The binder covered a mostly helical surface of its target, a BTB domain-containing protein from Didymosphaeriaceae, where aromatic and aliphatic side chains lie between clusters of arginines.

Target sequence: MTFTASLDNNPLRQLTKNGRRALRLGPTFDVVIDKRMIAKEIPKRAAMAISKVFNEMLTKHQRYTTFMLNDYEVSKDWVFIIIDFIIGNVKVNNTFALRNKEKTFPQEVALYRHAVHQFGMEHHAGAMRATLLGCLNKDIHMPTNASLDELVTLPDTDPLYNFYLAMKDWKKEREARKANQREVQRQADFERNFPTLK

Starting binder sequence: MSDLADKMVELIEEIKLQIKNIDNDPDYSKEEKKEYKKTFKNFLKMIKYIIKDYNEDGVKLNDEAFQRLKAAYEELKELYDSSTFS

The predicted pose of the binder on its target:
């Protein structure tokens, strides 16, 4: 998947503020993780408009009032944030981009993974992805172990992970080029100072 | 090398869309717009550094991938410079 494929029209941007608020109305559903109720009375229309995963499941299973998630695929802390975003998105003041910039870089990657890869919320993750790319560029020379541990949890097809791999390869290639240039210079300096040893 | 340049061109198109989405959107606060503006500037600096690194090392930038990257960088810089984030 390319970055540009994830930038299709965001359906929420086509609604007025009152239209977005209206997504609170109508049927609701609950979310369960590992047999524990995590959230109740989530507006079905809001969740389907924001999350492709909720859209597909609730369209396919129109009678479902409970959405069950596996605890090995998701963490409840990030699911809470995502559900709060869904509910809050129908409040005018927090509508288009998932925001959680007070988290550390590894925590932000985990939230990004949940939003994009577990809930299909790519239309709401673009600004977060841009932020993570900026942070990743800053950390490319000395990434922490915690940052590396979270990055490797991303699917092989994820654009953020593929960017990290490309930058890592470029850094390795650059170091090799610089090392070769130093050796060429060292040899040239030696030959200039000791020309009979060429 | 062409792989990095191609990936950077793709990333530039994403950032261009994010600039357009955020620049004049009243749902983003002034503080949020200021932070995103800084993020986009740092991304521009990264691309400029990659291009400079290859120029300084004598790597030829005559291949199509680097020409596309340089053109995409200039497009992004023009969009960034024309955006007020107000």
């Amino acid at each position: 998947m390319t970055f540009t494929a994830s930038l299709d029209n965001n359906p929420l941007r086509q609604l007025t503020k009152n239209g977005r608020r209206a997504l609170r109305l109508g049927p609701t559903f609950d979310v369960v993780i590992d047999k524990r109720m995590i959230a109740k009375e989530i507006p079905k229309r809001a969740a389907m408009a924001i999350s492709k995963v909720f859209n597909e499941m609730l369209t396919k299973h129109q009678r479902y009032t409970t959405f069950m998630l596996n605890d090995y695929e998701v963490s409840k802390d990030w699911v809470f944030i995502i559900i709060d975003f869904i509910i809050g998105n129908v409040k005018v003041n927090n509508t288009f981009a998932l925001r959680n910039k007070e988290k550390t870089f590894p925590q932000e990657v985990a939230l990004y993974r949940h939003a994009v890869h577990q809930f299909g919320m790519e239309h709401h993750a673009g600004a977060m992805r841009a932020t993570l790319l900026g942070c990743l560029n800053k950390d490319i020379h000395m990434p922490t172990n915690a940052s590396l541990d979270e990055l490797v949890t991303l699917p092989d097809t994820d654009p953020l992970y593929n960017f990290y791999l490309a930058m890592k390869d470029w850094k390795k290639e650059r170091e090799a080029r610089k090392a070769n240039q130093r050796e060429v210079q060292r040899q040239a300096d030696f030959e200039r100072n000791f020309p009979t040893l060429k | 090398m062409s792989d990095l340049a191609d990936k950077m061109v793709e990333l530039i198109e994403e950032i261009k869309l994010q600039i357009k989405n955020i620049d004049n959107d009243p749902d983003y606060s002034k503080e949020e717009k200021k932070e995103y503006k800084k993020t986009f500037k740092n991304f521009l600096k990264m691309i400029k550094y990659i291009i400079k690194d290859y120029n300084e090392d004598g790597v030829k930038l005559n291949d199509e991938a680097f020409q596309r990257l340089k053109a995409a960088y200039e497009e992004l810089k023009e969009l960034y410079d024309s955006s007020t984030f107000s």

The 86-residue minibinder started with two helices and their connecting loop against this surface, which included target F3, L133, F163, M167 and W170, with R99 toward one end and R174 and R177 toward the other. Each variant was built on the template, meaning the best design so far. All structures and effects described here are model predictions, untested by experiment.

## Y28H

The predicted binding call for Y28H was a loss. In the binder's loop, Y28 had lain against target R99, whereas histidine only grazed target A97. The larger tyrosine ring probably made a better partner for the arginine.

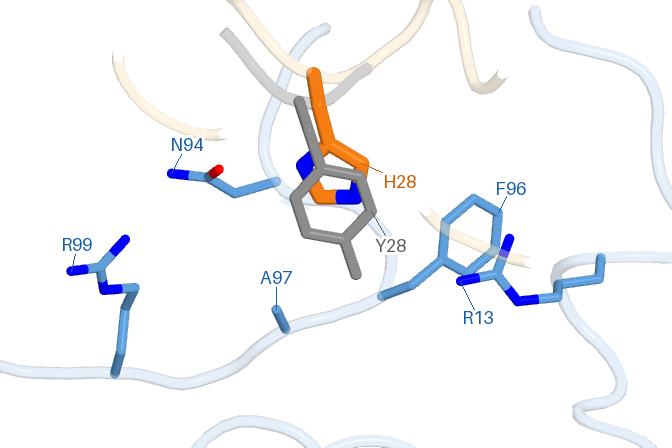
Y28H with target R13, N94, F96, A97 and R99, showing the old side chain in gray, the new in orange and the target in blue. Throughout, dashed lines are the polar contacts of just the one model drawn; only those that persist from model to model count as bonds in the text.

## F40L

Once F40L was in the sequence, predicted affinity was lower. F40, in the second helix, had only brushed target A130, and leucine made no lasting contact. So little interface was involved that the contacts hardly explain the decline; phenylalanine may have supported the binder's own packing.

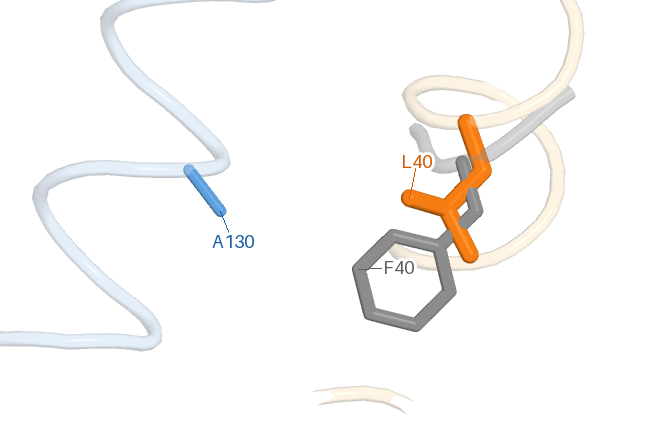
F40L beside target A130.

## D25N and V59Q

In silico, the affinity of the D25N and V59Q variant declined relative to the template. Neutralizing loop residue D25 removed its salt bridge to target R13, while Q59 settled against target R177, which valine had scarcely reached. The binder also shifted, losing the salt bridge from its E32 to target R99. Neither change could be blamed alone.

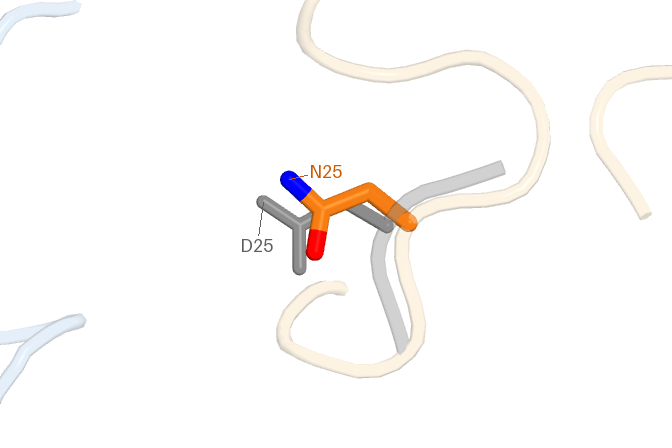
D25N, with the old binder laid onto the new pose and no target residue near enough to draw.

## E32Q

With the binder modified through E32Q, its predicted affinity fell. E32, in the second helix, had packed against target R99 and formed a salt bridge with it. Glutamine, similar in size but neutral, kept neither interaction and merely skimmed target T95, suggesting that the charge mattered.

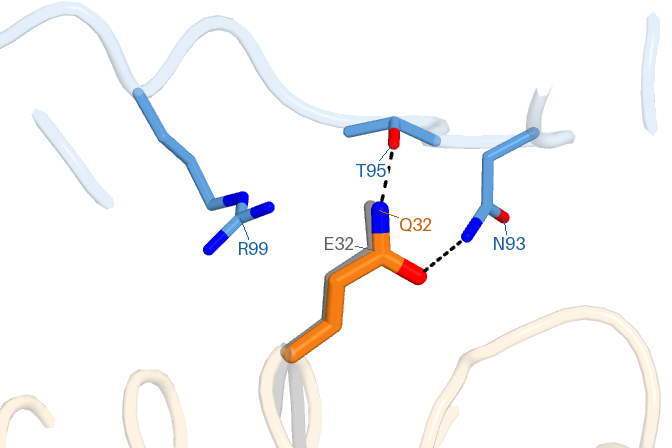
E32Q with target N93, T95 and R99, the old binder laid onto the new pose.

## D3I and D53Y

Under D3I and D53Y, the modelled interaction was strongly disfavoured. No reliable pose emerged, so the new contacts could not be read. D3, in the first helix, had made no consistent target contact, but D53, in the second, had rested on target W170 and paired with R174 and R177. Replacing that acid with a bulky neutral ring was the likelier cause, though it was not tested separately.

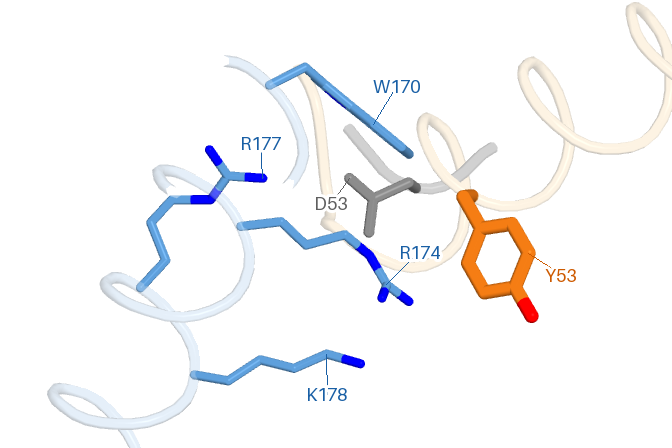
D53Y with target W170, R174, R177 and K178.

## E32R and M46I

For E32R with M46I, predicted binding deteriorated relative to the template. R32 put a positive charge beside target R99, where there had been a salt bridge. In the same helix, M46 had reached target N137, F163 and M167; the shorter, branched isoleucine kept N137 and met I140 but lost the other two. Either repulsion or poorer packing could have contributed.

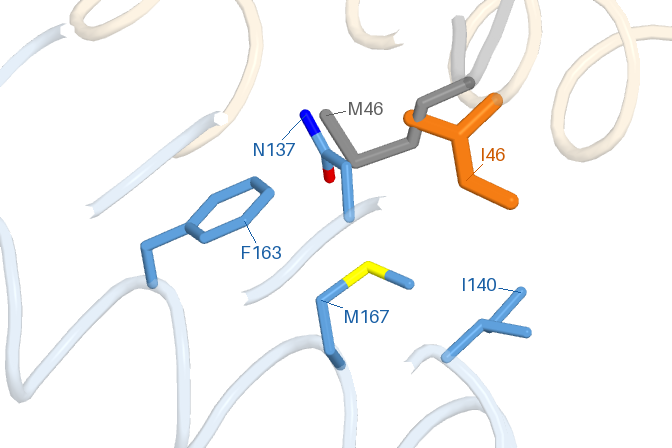
M46I with target N137, I140, F163 and M167.

## K7L and D27G

The predicted binding call for K7L with D27G was a gain. In the first helix, K7 had lain on target A166, and leucine packed on target F3 instead. In the loop, D27 had touched target F96, whereas glycine hydrogen-bonded through its backbone to target R99. A nonpolar partner for the aromatic ring and a more accommodating backbone were both plausible benefits. Their shares were unresolved, and the pair entered the template together.

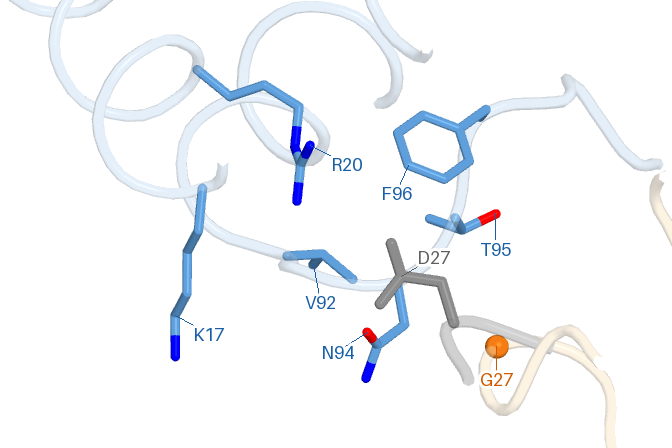
D27G with target K17, R20, V92, N94, T95 and F96.

## D25K and F40Y

Once D25K and F40Y were introduced, expected affinity was lower. K25 gave up the salt bridge to target R13 and barely reached target Q14, while Y40 lost phenylalanine's faint contact with target A130. The pose moved, breaking the bridge from binder E32 to target R99 and the hydrogen bond from binder Q18 to the backbone of target A127. That rearrangement may have mattered more than either local loss.

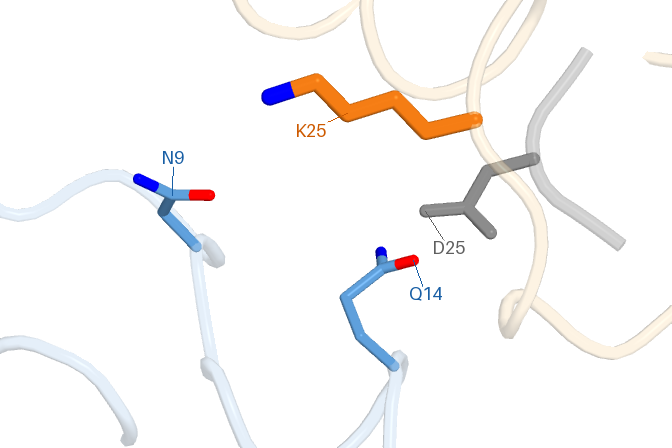
D25K with target N9 and Q14, the old binder laid onto the new pose.

## L11A

In silico, the affinity of L11A improved over the template. Despite its size, alanine kept both of leucine's partners, target F3 and F163. Along the same first helix, binder L7 moved from F3 to F163, L4 regained target A166, and I15 picked up target A130. I inferred that a small side chain let the helix seat better. The change was carried forward, and its gain came despite losing the bridge from binder D25 to target R13.

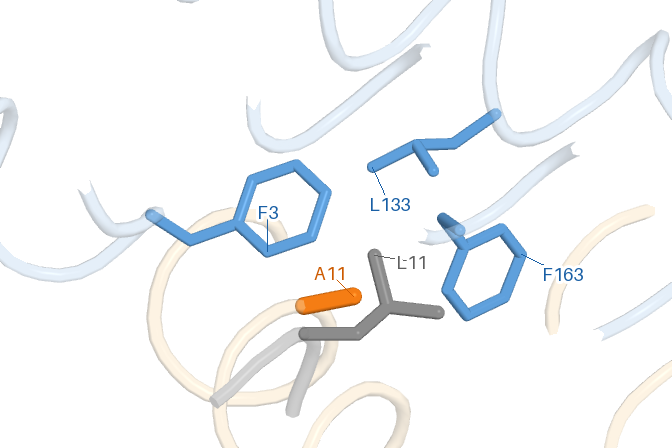
L11A with target F3, L133 and F163.

## I15K and N42E

When the binder was modified through I15K and N42E, its predicted affinity fell sharply. I15, in the first helix, had packed on target A130 and L133; lysine kept only A130, and the pose shifted. Position 42, in the second helix, traded a glancing contact with target G134 for one with K138. A charge on a nonpolar patch was the more obvious suspect, although the pairing left that unproven.

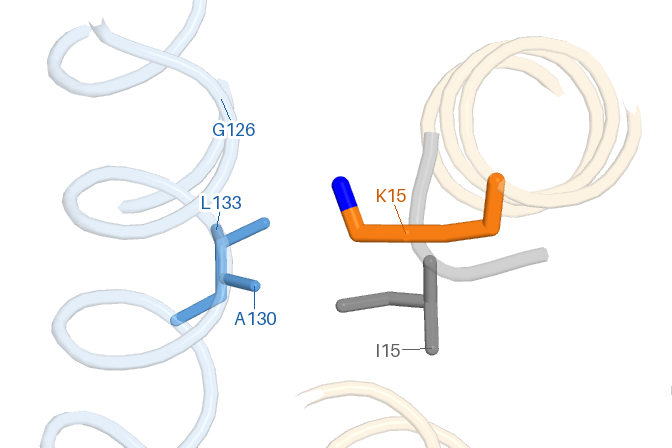
I15K with target G126, A130 and L133.

## E10V and I50L

Under E10V and I50L, the computed interaction was disfavoured. V10, in the first helix, touched target T2 and F3 as glutamate had. In the second helix, L50 kept target W170 but lost isoleucine's contact with M167. Binder Y49 and Y54 also came off W170, and Y49 lost its hydrogen bond to target R174. This pointed tentatively to side-chain shape at position 50.

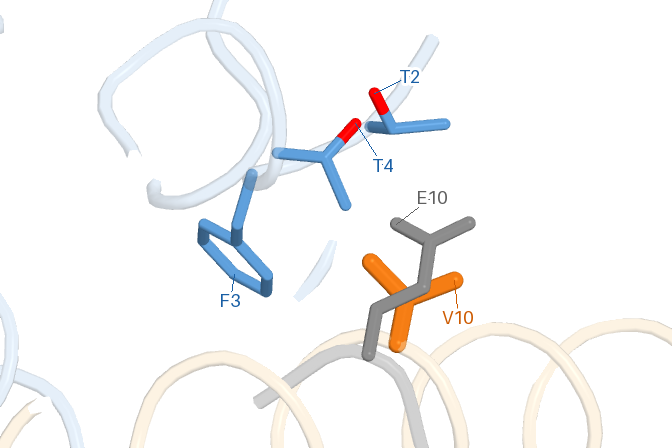
E10V with target T2, F3 and T4.

## N42S

For N42S, predicted binding stayed about level with the template. Serine hydrogen-bonded to the backbone of target G134, which asparagine had only grazed. Such a bond may do little more than replace one to water, and the change was not kept.

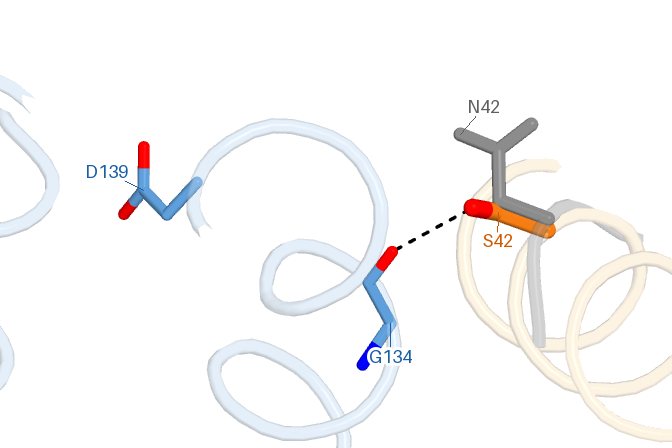
N42S with target G134 and D139.

## E10D

The predicted binding call for E10D was essentially no change. The shorter acid preserved the packing on target T2 and F3 and added a hydrogen bond to the F3 backbone. The position apparently tolerated either length, and the template retained glutamate.

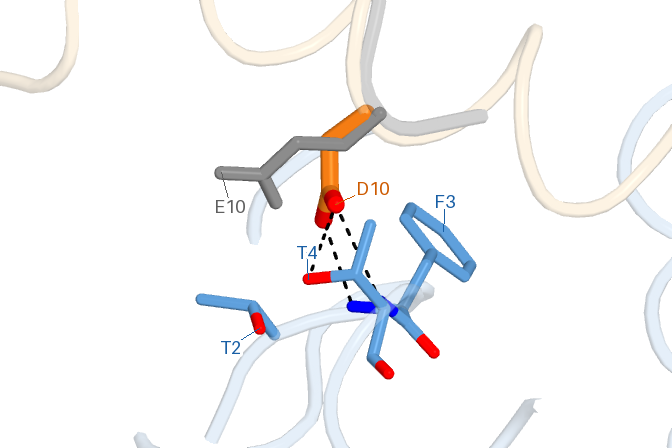
E10D with target T2, F3 and T4.

## L7T and A11Y

Once L7T and A11Y were in place, predicted affinity was much lower. T7 touched target A166, leaving the F163 contact that leucine had made. Y11 lost target F3 but packed on P159 and F163 and hydrogen-bonded to their backbones, while binder I15 came off target L133. The large ring may have disturbed the seating of the helix, though the loss of leucine could also have counted.

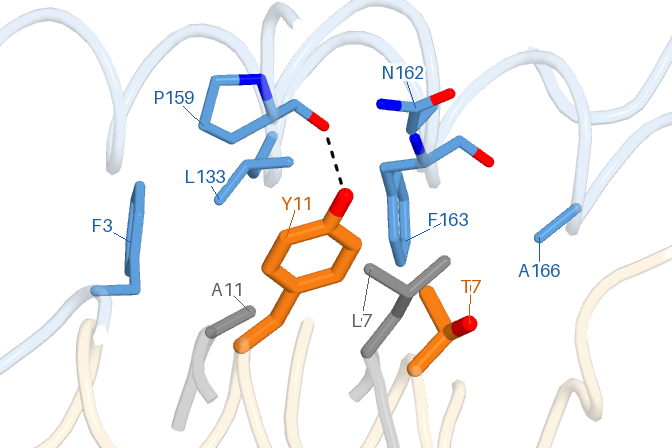
A11Y and L7T with target F3, L133, P159, N162, F163 and A166.

## A11R and L17K

In silico, the affinity of the A11R and L17K variant dropped far below the template's. R11 left target F3 and lay against L133, P159 and F163, while binder L7 lost F163. Further along the first helix, L17 had covered target S6 and L7, and lysine kept only the latter. Both changes put charge against nonpolar surface, so either could have been costly.

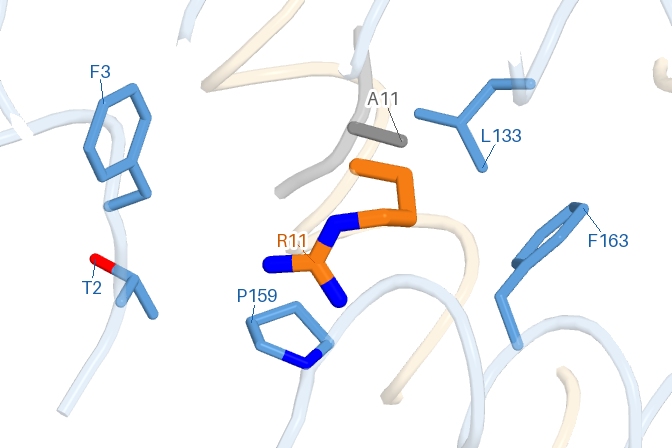
A11R with target T2, F3, L133, P159 and F163.

## E10F and A11M

With the binder modified through E10F and A11M, its expected affinity fell. F10 left target T2 and spread over F3, T4, A5 and P159. M11 lost target F3, kept F163 and reached R129, L133 and P159. Meanwhile, binder I15 lost target L133 and binder Q18 lost target A130. The added bulk seemed to displace useful packing, again consistent with a preference for a small residue at position 11.

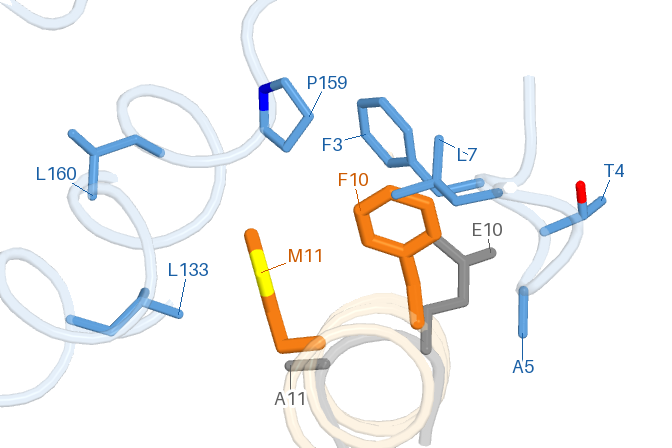
E10F and A11M with target F3, T4, A5, L7, L133, P159 and L160.

## The resulting design

The best design carried K7L, L11A and D27G. Its predicted binding was far better than the starting binder's, and its interface was modelled with confidence.

Final binder sequence: MSDLADLMVEAIEEIKLQIKNIDNDPGYSKEEKKEYKKTFKNFLKMIKYIIKDYNEDGVKLNDEAFQRLKAAYEELKELYDSSTFS

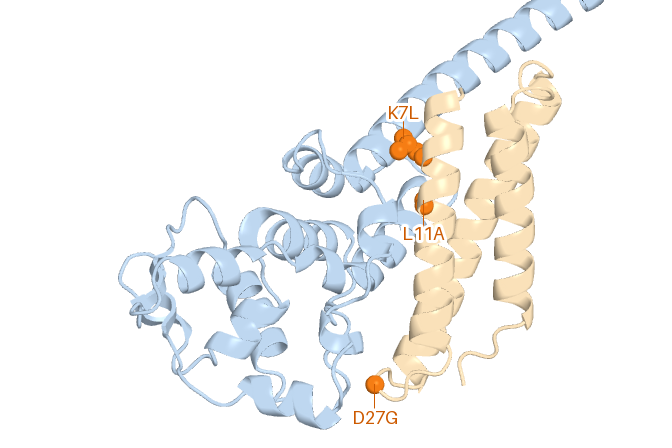
The final complex, with the target pale blue, the binder pale orange and side chains that differ from the start as orange spheres.

## What this target wants from a binder

The predictions favoured a nonpolar face on the first helix, with binder L4, L7, M8 and I15 covering the patch around target L133, F163 and A166, and a small alanine at position 11 against target F3 and F163. On the second helix, they favoured keeping M46 and I50 against target M167, with Y49 and Y54 on target W170.

Around this core, the preferred design offered acids to arginines: binder E14 to target R129, E32 to R99, D53 to R174 and R177, and D57 to R177. Target R99 also met the ring of binder Y28 and the backbone of G27. The evidence was most direct for A11, Y28, E32 and the barely contacting F40, each examined through a single change; the other preferences rested on paired changes or contacts alone.

The models argued against bulk at binder position 11, positive charge at 11, 15 or 17, and removing the acid at 32 or 53. Extra hydrogen bonds from positions 10 and 42 brought no clear predicted benefit.